Designing a minibinder for [acyl-carrier-protein] S-malonyltransferase

This site on [acyl-carrier-protein] S-malonyltransferase puts positively charged arginines beside exposed leucines, prolines and polar backbone groups. The chemical problem is how to cover a surface that is partly greasy and partly well hydrated with a single small protein, here an 81-residue helical minibinder. Every gain, loss and neutral result below, like every structure, is computed rather than measured.

Target sequence: MAAILGLSDEIIESSCSEIDGVVKPANYNCPGQLVISGEIKSVEKACEVLKEKGARRALILPVSGAFHSS

Starting binder: SEAERYLRRLRRELERKMRRKGISEADVREFRRVVLQAAELLKERDGGVSSEEDVYDVLRIAYAMSKSEEVKRFLRENVFQ

A model of the two together, with the target as the first chain:
Amino acid sequence: MAAILGLSDEIIESSCSEIDGVVKPANYNCPGQLVISGEIKSVEKACEVLKEKGARRALILPVSGAFHSS
Amino acid sequence: SEAERYLRRLRRELERKMRRKGISEADVREFRRVVLQAAELLKERDGGVSSEEDVYDVLRIAYAMSKSEEVKRFLRENVFQ
């Protein structure tokens, strides 16, 4: 999953719908950001597209196990 | 940097506020853990923490990373209102 900061929910939603594969908004009740989730390749593509559209941040989040390594 | 020191001070102040509100030590530790991980994520991938805006981005990312609803509620009510 990835955190998207600095874009409206509407832009994120429409951008996810345009990307091949599975990616969609996952968490709307987080102030000032939206979390997207789906297939890793689709999430990666969404991050690229959203950065081009002006997102301040588009960051792949580590899974729970990865917390131990960072 | 000044922003990293501000983040450390703000994190510690928020931890103290959590304790004053009766939030468990386990949830305070979860908060500290996700804030430190979010700061490290920014350092590795996105320019680090160099402005006040970056400090609040760390807290937003920590919110997304947390598995604790109590930590999420605390952030919504005390930081992101």

Mutations are always in the binder, and target residues are marked as such. Each candidate is compared with the parent sequence, meaning the best design so far.

1. The first candidate is L41R/D54A/A64S. L41 rests on target L59, D54 forms a salt bridge with target R57, and A64 grazes target M1, Q33, V35 and L61. The predicted effect is negative, and no reliable binding pose emerges. Putting charge against a leucine and deleting an ion pair are both plausible costs, but the mutations cannot be separated.

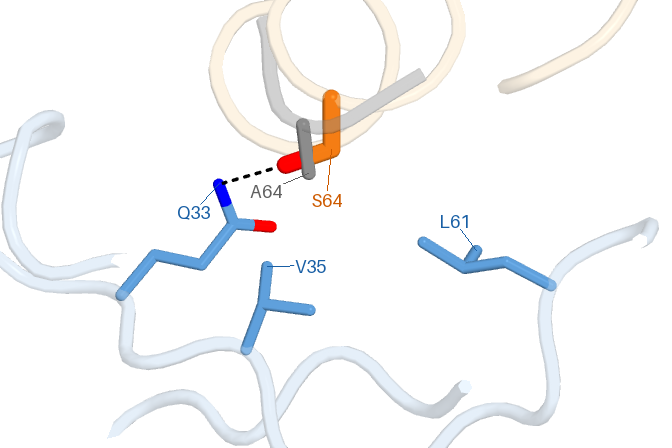
A64S near target Q33, V35 and L61, with the old side chain gray, the new one orange and target residues blue. Here and below, any dashes link polar atoms that lie close in one sampled model; a bond that most other predictions lack is treated as absent in the text.

2. M65Y replaces a methionine lying against target L61, P62 and F67. It scores below the parent sequence. Tyrosine keeps target L61 and P62 but loses F67, perhaps because a rigid ring fits this patch less well than an aliphatic chain.

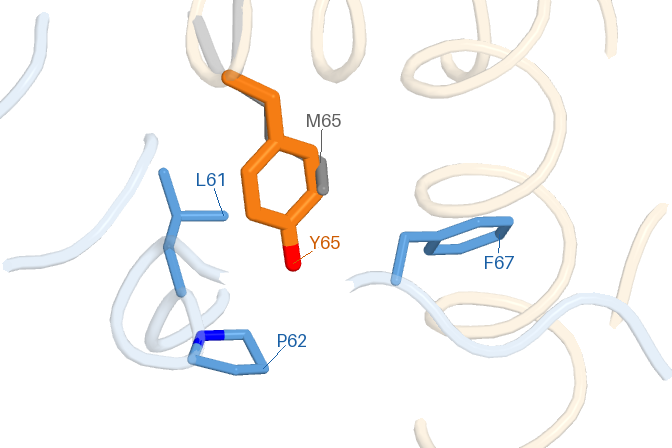
M65Y with target L61, P62 and F67.

3. Next is R45Y/R60E/I61E. R60 contacts target L5 and makes a backbone hydrogen bond to target Q33. R45 brushes target L59 and I60, and I61 brushes target L5, Q33, L59 and L61. Predicted binding is greatly reduced, leaving no dependable pose. Two new carboxylates near leucines may be costly to desolvate, though R45Y could also contribute.

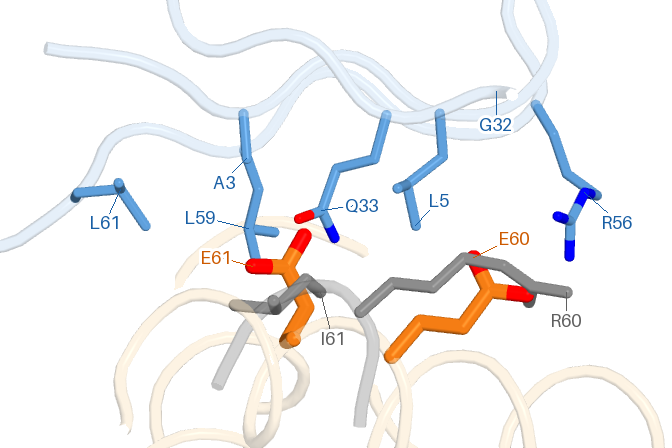
R60E and I61E with target L5, Q33, R56, L59 and L61.

4. In L41F/L42Y/D46M, the old leucines touch target L59 and R57 respectively. D46 touches both, holding target R57 through a salt bridge and a backbone hydrogen bond. The combination is expected to hurt. F41 also reaches target L61 and P62, and Y42 hydrogen-bonds to target R57, but that arginine loses its salt bridges to binder positions 46 and 57. The lost charge pairing probably outweighs the added contacts.

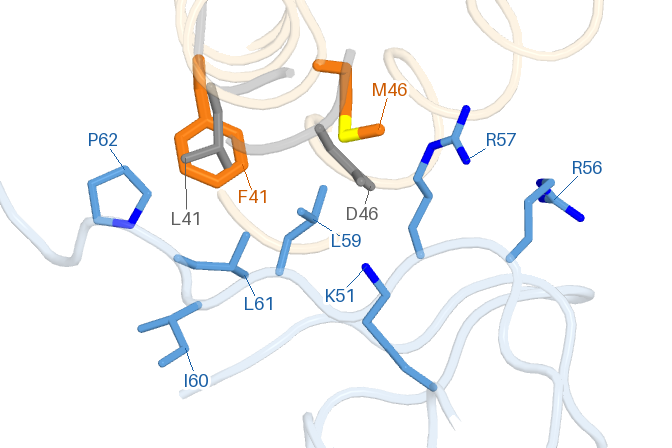
L41F and D46M with target R57, L59, L61 and P62.

5. L42I alters the branching of a side chain that leans on target R57. It comes out ahead in the prediction and becomes the parent sequence. I42 keeps that contact, while neighboring L41 gains one with target P62, suggesting a small, favorable shift in packing.

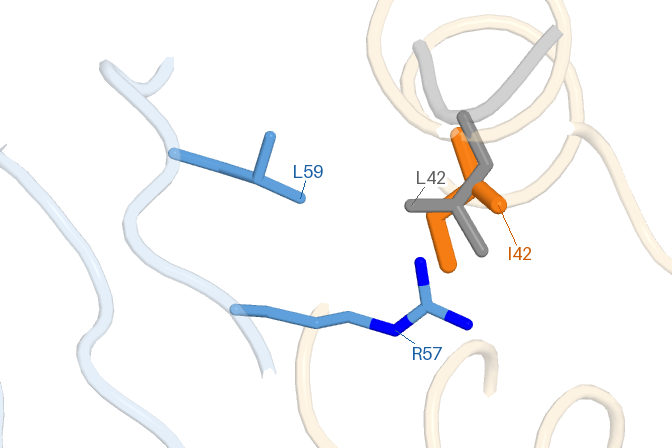
L42I beside target R57 and L59.

6. L41F now appears alone, replacing a leucine that spans target L59 and P62. Predicted binding is reduced. Phenylalanine retains only target L59, so the larger ring seems to fit less well.

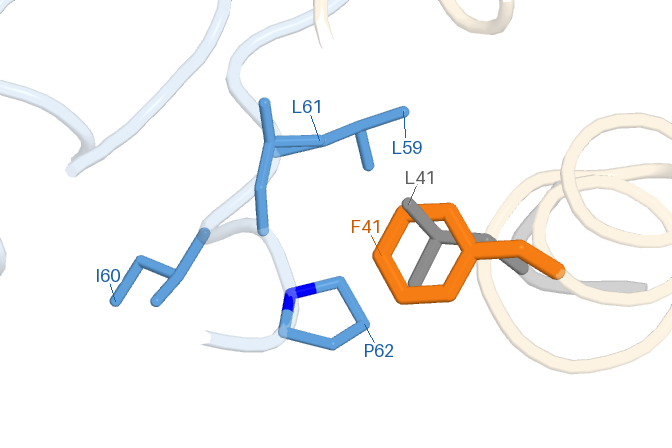
L41F facing target L59, I60, L61 and P62.

7. I61Q puts an amide where isoleucine meets target L5. The predicted effect is strongly negative, and the binder cannot be placed with confidence. A likely explanation is that this leucine-lined spot strips water from the amide without replacing its hydrogen bonds.

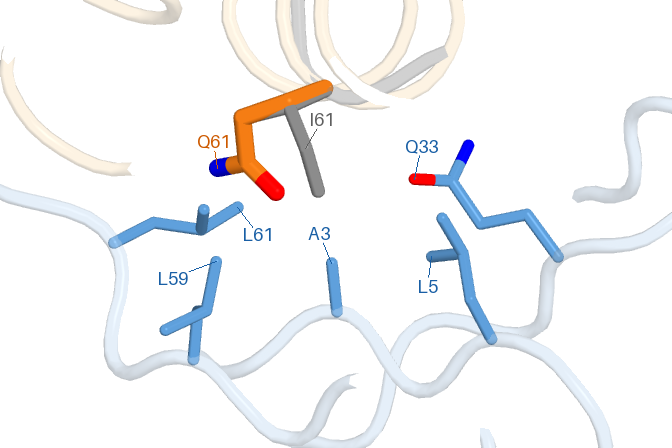
I61Q overlaid on the parent's pose, with target A3, L5, Q33, L59 and L61.

8. E53K reverses the charge of a residue salt-bridged to target R56. This candidate scores far below the parent sequence and has no trustworthy pose. Attraction to the target's arginines presumably turns into repulsion.

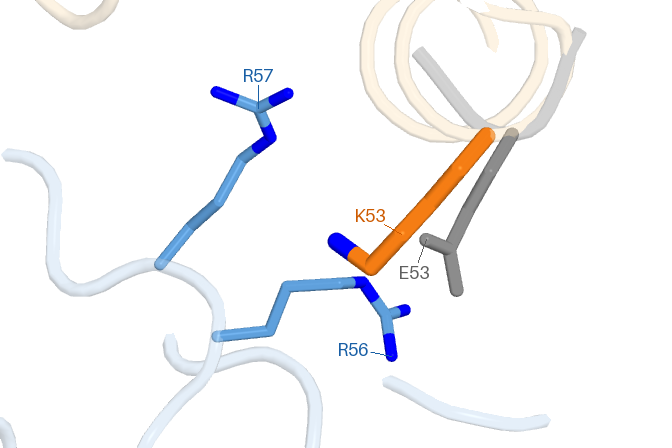
E53K overlaid on the parent's pose, with target R56 and R57.

9. L41M/Y63W/F80S changes L41, which covers target L59 and P62, Y63, which meets target C30, and F80, which covers target C30 and P31. It comes out behind in the prediction. M41 adds target L61 and W63 adds target P31, but S80 hardly reaches the target, and D46 loses its backbone hydrogen bond to target R57 and its contact with target L59. Either site could account for the decline.

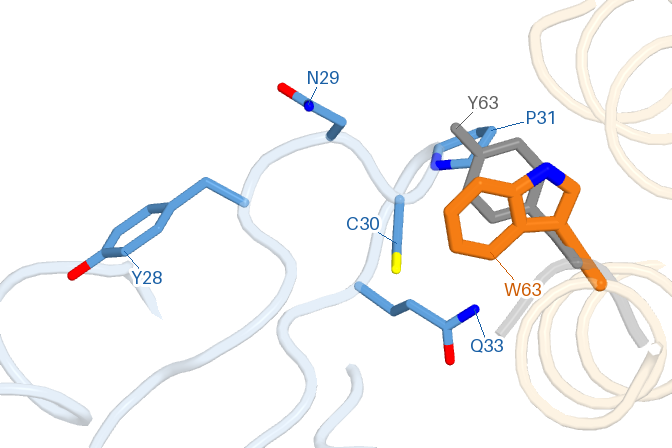
Y63W with target Y28, N29, C30, P31 and Q33.

10. Y63H puts a smaller ring in place of the tyrosine on target C30. Predicted binding is improved, and the mutation is carried forward. H63 contacts both target N29 and C30, and R60 gains a hydrogen bond to the backbone of target P31, although L41 slips off target P62. The compact ring may let the binder settle better against this loop.

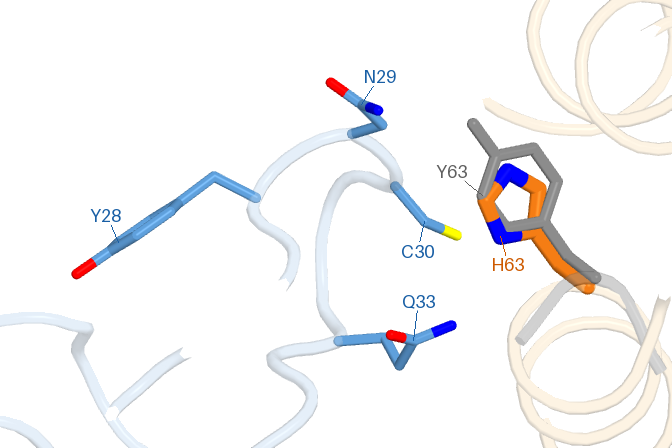
Y63H with target Y28, N29, C30 and Q33.

11. I42L/R45Q/H63Y restores two starting residues and adds a glutamine. Beforehand, I42 touches target R57, R45 skims target L59 and I60, and H63 meets target N29 and C30. The predicted effect is negative. Q45 hydrogen-bonds to the backbone of target I60 and D46 pairs with target K51, but the target N29 contact and R60's bond to target P31 disappear. Undoing two favorable mutations may be explanation enough, so R45Q's own effect remains unclear.

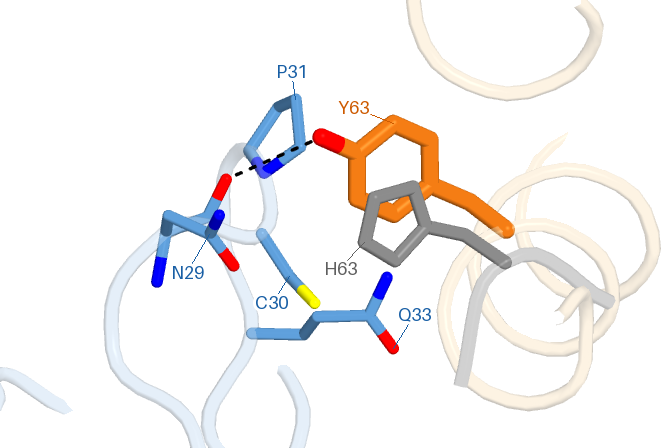
H63Y with target N29, C30, P31 and Q33.

12. D57S removes an aspartate that sits on target L5 and forms salt bridges with both target R56 and R57. It is expected to hurt badly, and no convincing pose is found. A neutral serine probably cannot stand in for a carboxylate shared between two arginines.

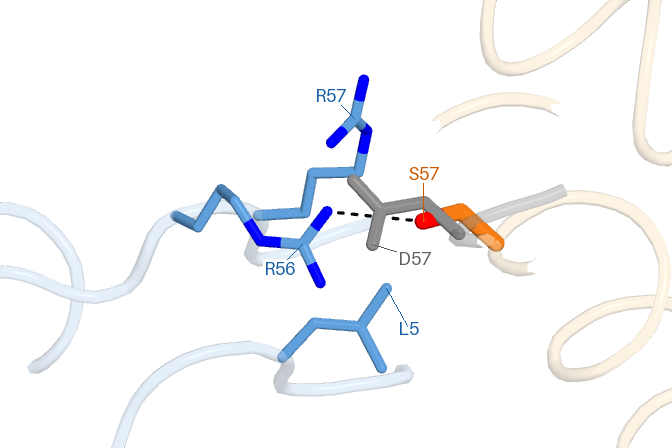
D57S with target L5, R56 and R57.

13. In Q37E/L41F/F80L, the original Q37 contacts target F67, L41 contacts target L59, and F80 covers target C30 and P31. The candidate falls far behind in the prediction. F41 adds target P62, but E37 nearly leaves target F67 and L80 loses target P31. R60 also loses its bond to target P31 and lies near the like-charged target R56. Several small penalties may be adding up.

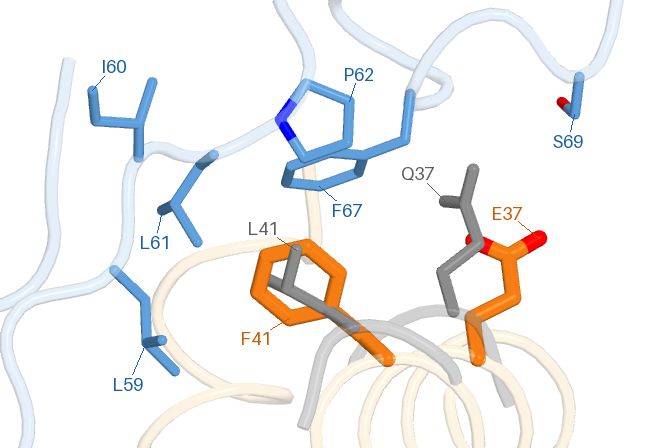
L41F and Q37E with target L59, P62, F67 and S69.

14. M65L/K67G/F74W changes a methionine on target L61 and P62, a loop lysine on target S64, and a fourth-helix phenylalanine with no persistent target contact. The predicted effect is positive, making this the new parent sequence. L65 keeps both partners, while G67 and W74 have no steady ones. R60 gains target C30, and I61 loses its packing against target L5 and L59. These contacts do not clearly explain the gain or identify which mutation supplies it.

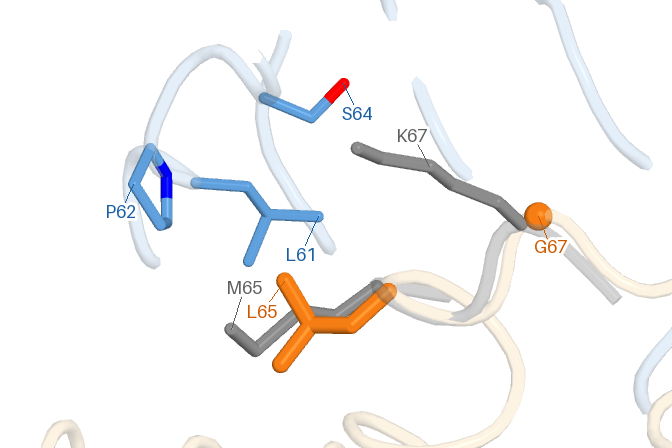
M65L and K67G with target L61, P62 and S64.

15. R60K swaps an arginine that touches target L5, C30, G32 and Q33 and hydrogen-bonds with target P31 and Q33. It scores below the parent sequence. Lysine preserves the charge and both hydrogen bonds but stops packing against target G32 and Q33, which suggests that arginine's broad, flat end matters.

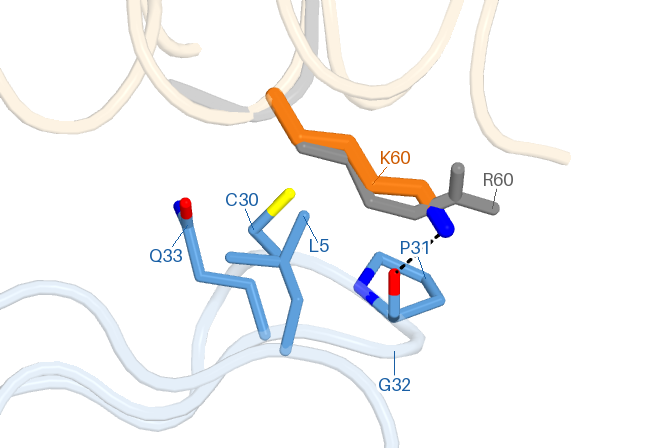
R60K with target L5, C30, P31, G32 and Q33.

16. E53D shortens the acid paired with target R56. Predicted binding is essentially unchanged, and the parent sequence keeps E53. D53 only grazes target R56, without the salt bridge. Taken with E53K, this suggests that the sign of the charge matters more than that particular bridge.

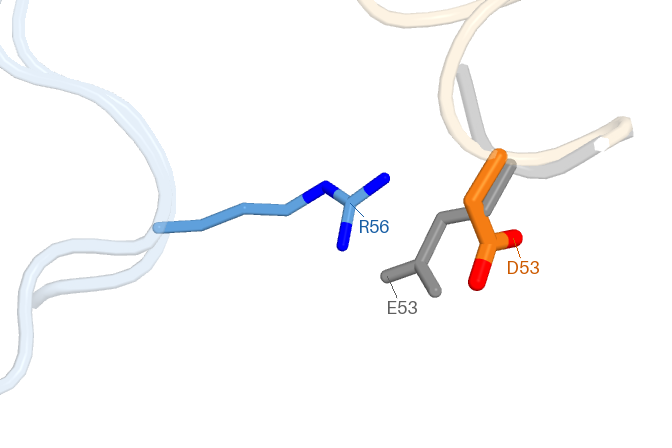
E53D beside target R56.

The best design is candidate 14, which carries L42I/Y63H/M65L/K67G/F74W and scores far above the starting binder, with a confidently predicted interface.

Final binder: SEAERYLRRLRRELERKMRRKGISEADVREFRRVVLQAAELIKERDGGVSSEEDVYDVLRIAHALSGSEEVKRWLRENVFQ

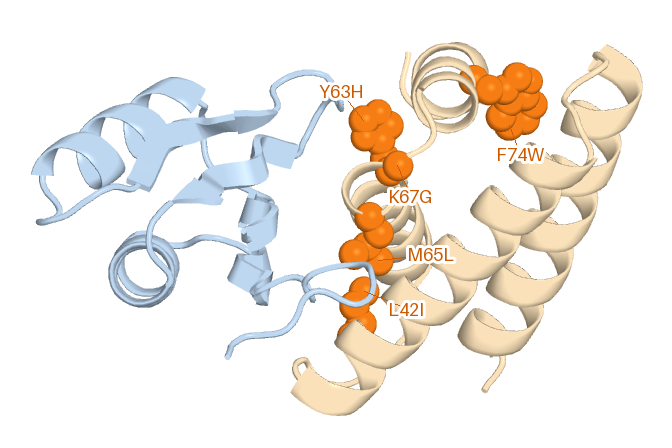
The final complex, with the target pale blue, the binder pale orange and side chains that differ from the start as orange spheres.

The predictions favor an acidic cluster, D46, E53, D54 and D57, around target R56 and R57. Single mutations support D57 and an acid of either length at 53, while the evidence for D46 and D54 comes from combined changes. Alongside that cluster they favor aliphatic side chains: L41 and L65 on the patch around target P62, I42 against target R57, and isoleucine over glutamine at 61. The target's N29 to Q33 stretch is best served by arginine at 60 and a compact histidine at 63, with F80 covering target C30 and P31.

The predictions disfavor a positive charge at binder position 53, loss of the acid at 57, a polar residue at 61, lysine at 60, and aromatic rings at 41 or 65. Extra contacts alone are a poor guide, since several candidates gain them and still score below their parent.